User: An isoleucine on a beta strand, beside a largely hydrophobic helix face, marks a site on the bacterial UPF0102 protein GCM10007966_14210. What would suit a nanobody there?

Target: MSQQIGFAAEEEAKEHLISQGLKLIETNYRSKLGEIDLIMRDKDYLVFIEVRARASKAYGGALASVNYQKQQKLIKTALFYLMQKKIHHNLPIRFDVVSLEGKPYQINWIKNAFGVGL

Starting nanobody: QWQLVESGGGLVQAGGSLRLSCTASGFTINNNLMGWYRQTAGNEREWVAWILFDGITNYADSVKGRFTISRDNAKNTVYLQMNSLKPEDTAVYYCAALVLDLRAAGLKTYWGQGTPVTVSS

Model: All the structures and outcomes I describe are model predictions, not experimental results. Each trial mutates the best design so far and is compared with it. Numbering runs sequentially along each chain, without an antibody scheme.

User: Rate p.Leu107Ala in the binder's CDR3: helps, hurts, or neutral?

Model: Hurts, by prediction. Alanine removes most of a hydrophobic side chain, but neither this variant nor the start has a reliable placement on the target, so contacts cannot explain the loss.

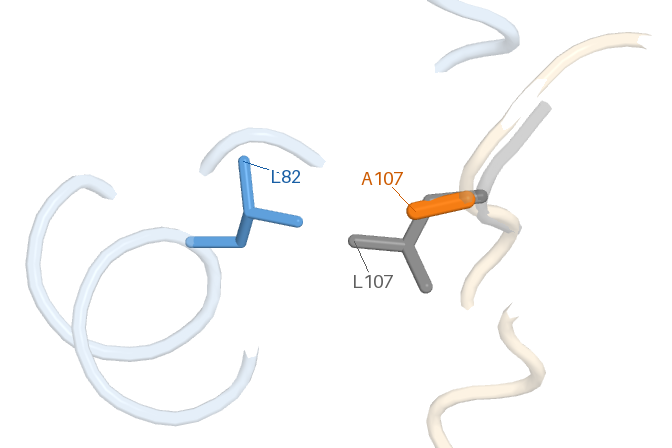
The p.Leu107Ala site near target Leu82, with the old binder laid onto the new pose, the old side chain gray, the new orange and the target blue. Throughout, dashed lines are the polar contacts of just the one model drawn; the text follows the consensus of the predictions, so the two can differ.

User: Does p.Leu33Tyr + p.Arg103Leu hurt binding?

Model: No, predicted binding is essentially unchanged. CDR1 gains an aromatic ring and CDR3 loses a positive charge, but the pose remains uncertain and the start is kept.

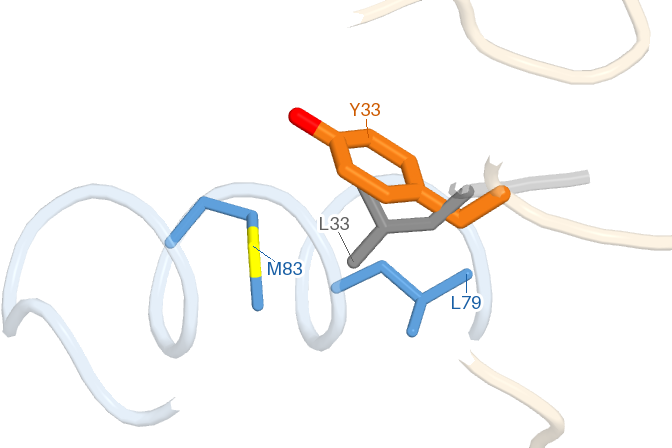
Binder p.Leu33Tyr beside target Leu79 and Met83.

User: Is binding better after p.Ala105Val + p.Leu107Gly, or not?

Model: Not. It's predicted to be worse. CDR3 gains a branched side chain at one position and loses one at another, with no dependable pose to interpret.

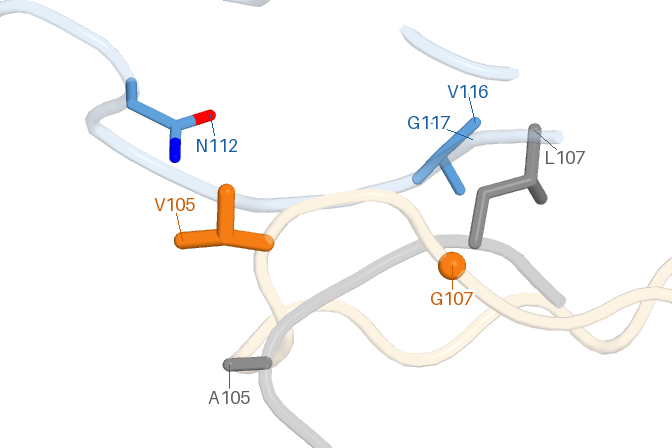
Binder p.Ala105Val + p.Leu107Gly near target Asn112, Val116 and Gly117, overlaid in the new pose.

User: How would you rate p.Leu98Val + p.Leu100Arg?

Model: It hurts, in the model. One CDR3 leucine shrinks and another gives way to a charged residue. Lost hydrophobic surface could matter, but the placement is too uncertain to tell.

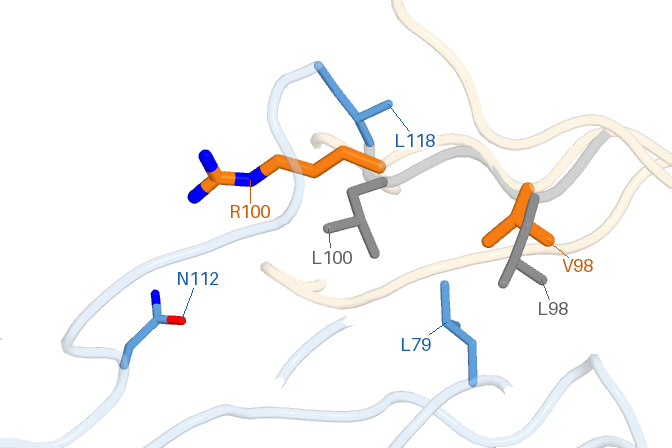
Binder p.Leu98Val + p.Leu100Arg near target Leu79, Asn112 and Leu118, overlaid in the new pose.

User: Does p.Phe53Lys + p.Thr109Leu hurt?

Model: Yes, it hurts predicted binding. CDR2 trades a ring for a charge, and CDR3 trades a small polar residue for a hydrophobic one. No trustworthy contacts separate their effects.

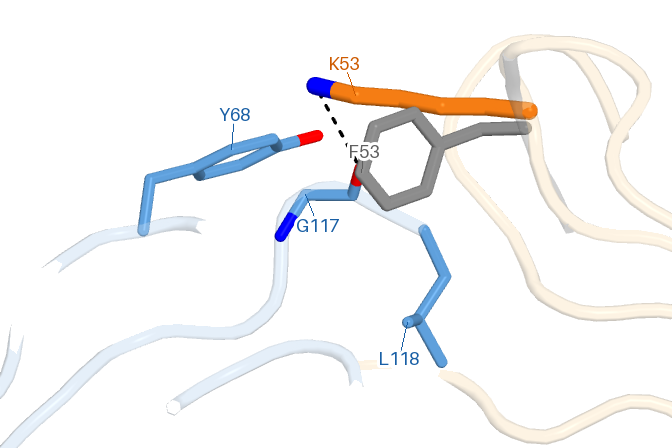
Binder p.Phe53Lys near target Tyr68, Gly117 and Leu118, overlaid in the new pose.

User: Is binding better after p.Asn31Phe + p.Leu98Gly?

Model: No, it's expected to be worse. CDR1 becomes more hydrophobic while CDR3 loses a side chain. The pose is still unsettled, leaving the cause open, and the start remains the best design so far.

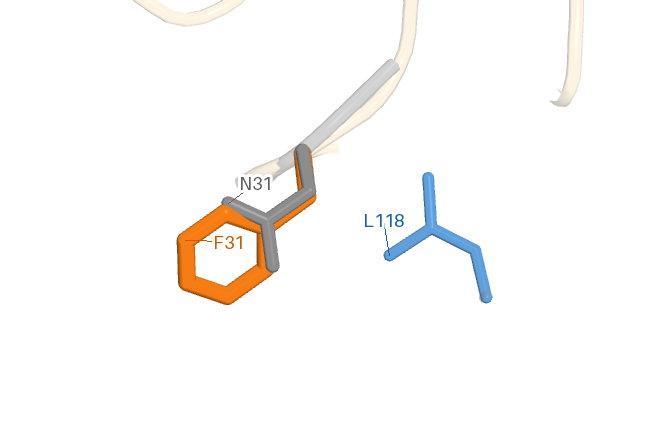
Binder p.Asn31Phe near target Leu118, overlaid in the new pose.

User: Rate p.Leu102Phe: helps, hurts, or neutral?

Model: Neutral, by prediction. A larger, aromatic residue at this CDR3 position doesn't settle the pose, and it isn't carried forward.

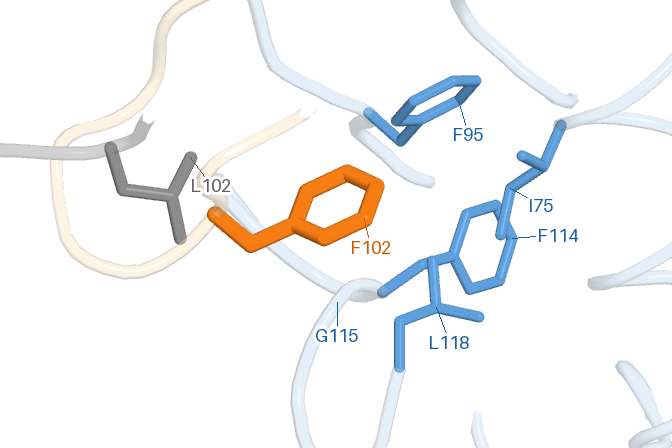
Binder p.Leu102Phe near target Ile75, Phe95 and Phe114, overlaid in the new pose.

User: Does p.Gly106Ala hurt binding?

Model: No, it helps greatly in the prediction, and the binder now takes a well-defined pose. Ala106 in CDR3 only grazes target Leu91, Pro92 and Ile93, but its neighbours, binder Ala105 and Leu107, form backbone hydrogen bonds with target Ile93 and Leu91 respectively. Alanine is less flexible than glycine, so it plausibly steadies the loop for pairing with that strand. This becomes the best design so far.

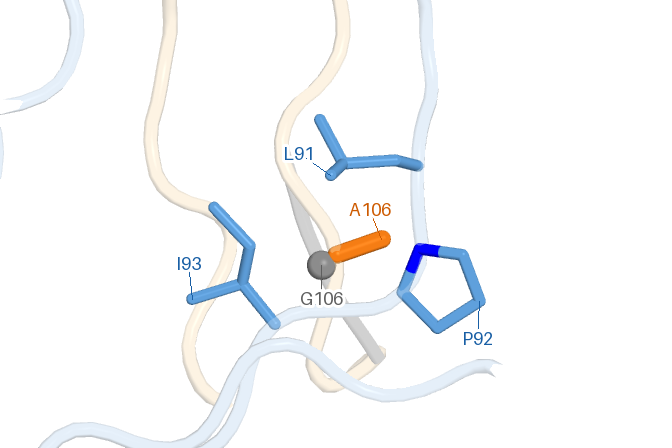
Binder p.Gly106Ala beside target Leu91, Pro92 and Ile93, overlaid in the new pose.

User: Is binding better after p.Phe53Val + p.Leu107Val, or not?

Model: Not. It's predicted to be far worse. Binder Phe53 rests against target Lys76, which valine hardly reaches. Binder Val107 keeps the backbone bond and contact with target Leu91 and Ile93, but loses Leu82. Both mutations reduce packing, and a new salt bridge from binder Asp54 to target Lys76 apparently doesn't compensate.

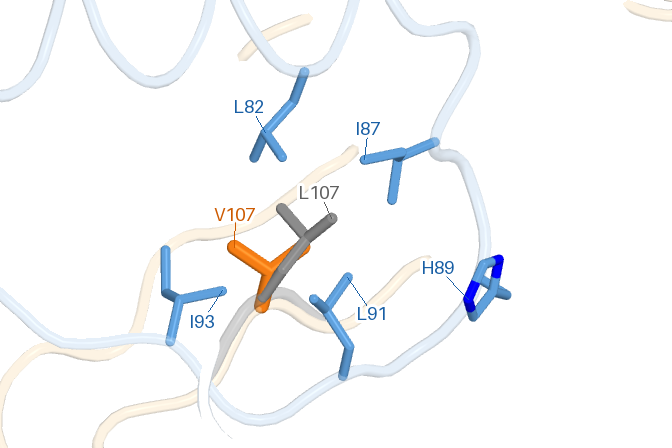
Binder p.Leu107Val among target Leu82, Leu91 and Ile93.

User: What's your rating of p.Trp50Asp + p.Ala105Ser?

Model: It hurts computed binding. Trp50 in CDR2 lies against target Met83 and Lys86, whereas aspartate keeps only Met83, despite carrying the opposite charge to lysine. Binder Ser105 retains the backbone bond and adds a hydrogen bond to target Asn112. Losing the broad ring is the likelier cause, though this trial doesn't isolate it.

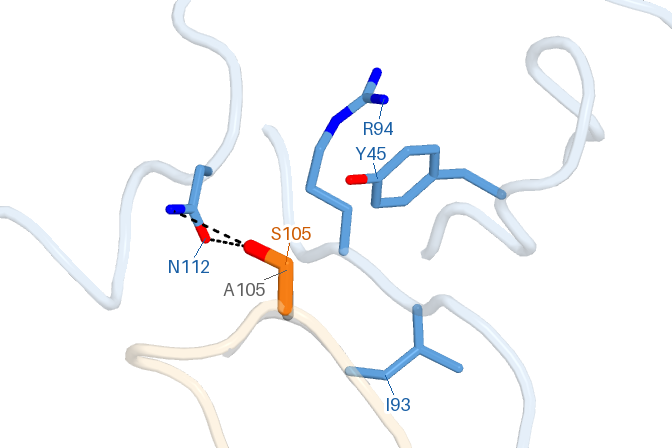
Binder p.Ala105Ser near target Tyr45, Ile93 and Asn112.

User: Does p.Leu100Ile + p.Ala105Ser hurt?

Model: No, modelled binding is about the same. Binder Ile100 keeps leucine's contacts with target Leu79, Ile93 and Phe95 and adds Ile75, while serine again bonds to target Asn112. The extra contacts bring no net gain, so the pair is dropped.

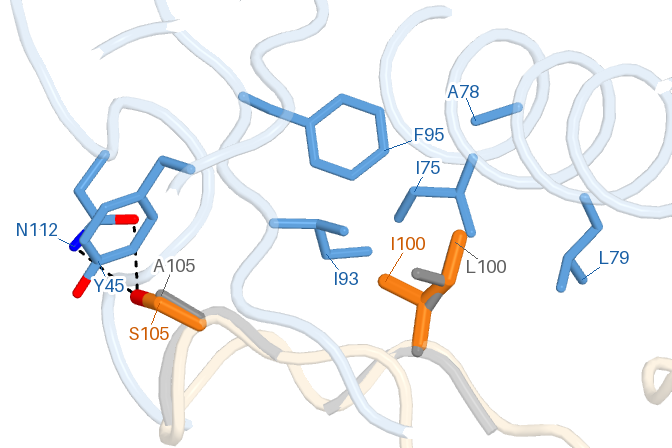
Binder p.Leu100Ile + p.Ala105Ser with target Ile75, Leu79, Ile93, Phe95 and Asn112.

User: With Ala106 in the binder, is binding better after p.Leu107Ala?

Model: No, it's predicted to be far worse. Leucine spans target Leu82 on the helix and Leu91 and Ile93 on the strand, while alanine packs only against Ile93. The backbone bond survives, which suggests that filling this hydrophobic space matters in its own right.

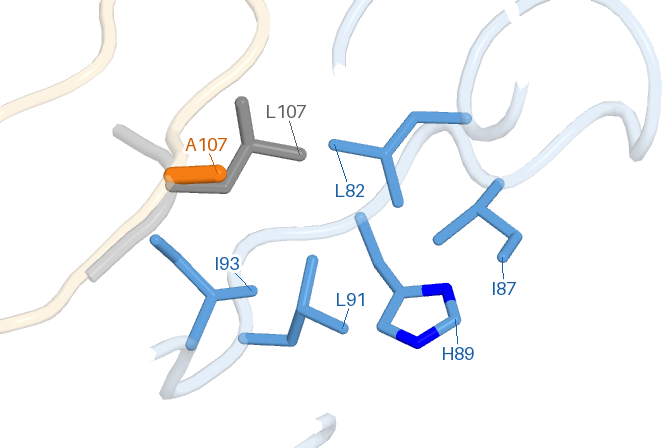
Binder p.Leu107Ala among target Leu82, Leu91 and Ile93.

User: Rate p.Leu102Trp: helps, hurts, or neutral?

Model: Hurts badly, by prediction. Tryptophan keeps leucine's contacts with target Ile75, Phe95 and Phe114 and extends to Gly115 and Leu118. Elsewhere, binder Trp47 loses target Lys86. The bulk may shift how the binder sits, but the contacts don't readily explain so large a drop.

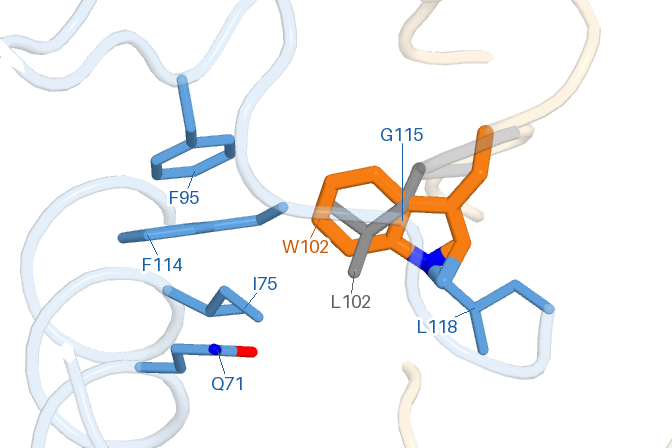
Binder p.Leu102Trp with target Ile75, Phe95, Phe114, Gly115 and Leu118.

User: Does p.Ala106Glu hurt binding?

Model: No, predicted binding is essentially unchanged. Alanine's glancing contacts give way to a backbone hydrogen bond with target Ile93. That such different side chains fare alike supports the idea that replacing glycine is what counts here. Alanine stays.

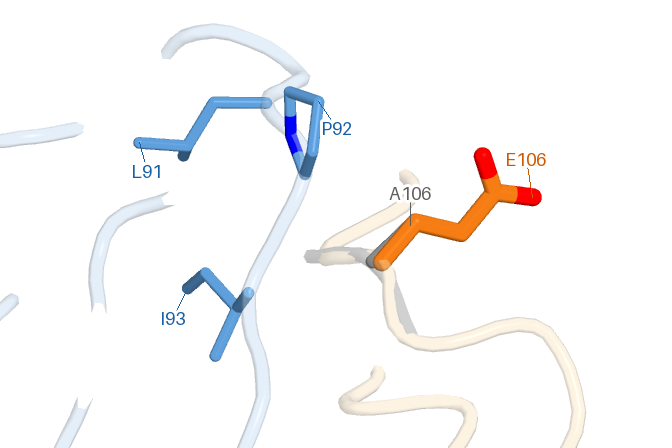
Binder p.Ala106Glu beside target Leu91, Pro92 and Ile93.

User: Is binding better after p.Asn31Asp + p.Phe53Thr, or not?

Model: Better, yes, in the model. Binder residue 31 only brushes target Leu79 before and after, and Thr53 gives up most of the contact with target Lys76. Elsewhere, binder Leu52 gains target Leu33 and Leu79, while target His88 meets binder Trp47 and parts from binder Leu98 and Thr109. CDR2 may be seating more snugly, but neither mutation can take sole credit. Both join the best design so far.

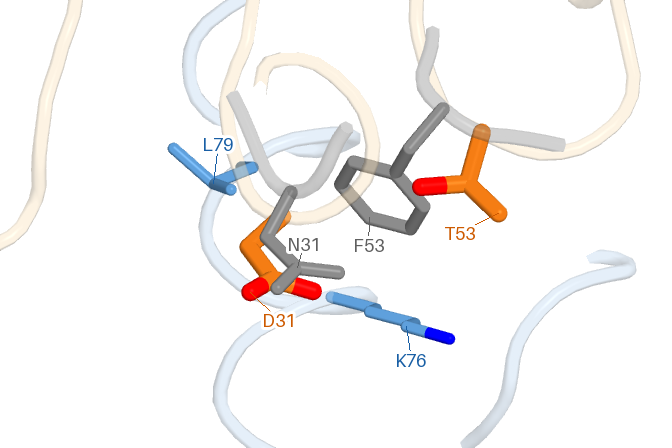
Binder p.Asn31Asp + p.Phe53Thr near target Lys76 and Leu79.

User: How does p.Thr53Gln + p.Leu107Trp rate?

Model: It hurts predicted binding severely, and the pose becomes unreliable. Tryptophan may be too large for leucine's place among target Leu82, Leu91 and Ile93, although glutamine, replacing a threonine that skims target Lys76, could contribute.

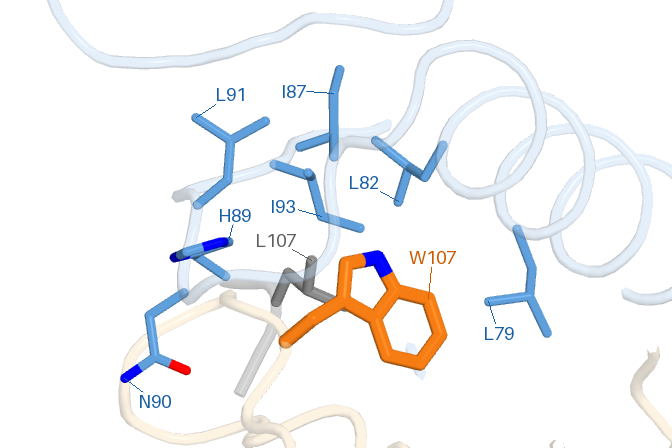
Binder p.Leu107Trp with target Leu79, Leu82, Leu91 and Ile93.

User: Does p.Leu100Ile + p.Lys108Leu hurt?

Model: No, it's predicted to help, and both enter the best design so far. Binder Ile100 again adds target Ile75 to its hydrophobic contacts. Binder residue 108 has only slight contact with target Asn90 as either lysine or leucine. Since p.Leu100Ile is neutral alongside p.Ala105Ser, the accompanying mutation seems to matter, though the contacts don't show why.

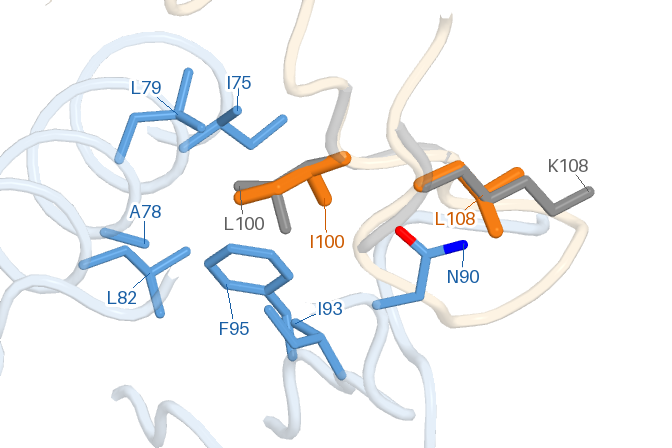
Binder p.Leu100Ile + p.Lys108Leu with target Ile75, Leu79, Asn90, Ile93 and Phe95.

User: Is binding better after p.Ile56Trp + p.Ile100Trp?

Model: No, it's expected to be far worse, with no clear placement left. Ile56 in CDR2 nestles against target Lys32, Leu33, Phe80 and Met83, and binder Ile100 sits between the target's helix and strand. Both spots probably have little spare room, so either tryptophan could be responsible.

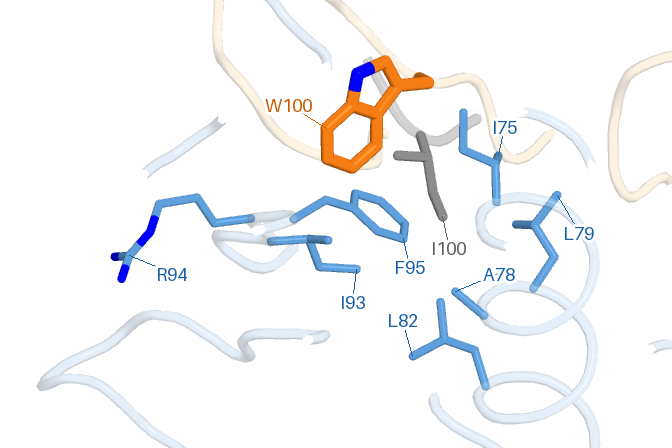
Binder p.Ile100Trp among target Ile75, Leu79, Ile93 and Phe95, with the variant laid onto the earlier pose.

User: Which design comes out best overall?

Model: The one carrying p.Asn31Asp + p.Phe53Thr + p.Leu100Ile + p.Gly106Ala + p.Lys108Leu. It is predicted to bind far better than the start, with a confidently modelled interface.

Its sequence: QWQLVESGGGLVQAGGSLRLSCTASGFTINDNLMGWYRQTAGNEREWVAWILTDGITNYADSVKGRFTISRDNAKNTVYLQMNSLKPEDTAVYYCAALVIDLRAAALLTYWGQGTPVTVSS

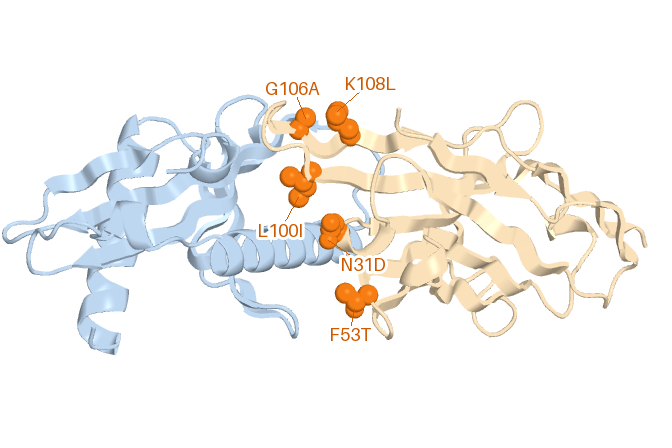
The whole final complex, with the target pale blue, the binder pale orange and side chains that differ from the start as orange spheres.

User: So what does this target want from a binder?

Model: The predictions favor a CDR3 that pairs with the target's strand, through backbone bonds from binder Ala105 and Leu107 to target Ile93 and Leu91. Between those binder residues, alanine or glutamate serves at 106, whereas glycine leaves the pose uncertain.

They also favor medium-sized aliphatic side chains against the hydrophobic surface of the helix and strand. Binder Leu107 covers target Leu82, Leu91 and Ile93. Binder Ile100 covers target Ile75, Leu79, Ile93 and Phe95, and binder Leu102 extends the patch to target Phe114.

Alongside, binder Leu33, Trp50, Ile56 and Asn58 surround target Met83, and binder Leu52 lies against target Leu79 and Phe80. The binder's Trp47 and Trp50 rings meet target Lys86 and His88, while binder Tyr37 and Thr109 hydrogen-bond to target His88 and Asn90 respectively. Binder Asp31, Thr53 and Leu108 make little direct contact and are supported only as parts of paired mutations.

The predictions argue against shrinking binder Leu107 or putting tryptophan at 102. Less directly, from paired mutations, they disfavor aspartate at 50 and tryptophan at 56, 100 or 107. A steady CDR3 backbone and side chains of fitting size appear to count for more here than added bulk.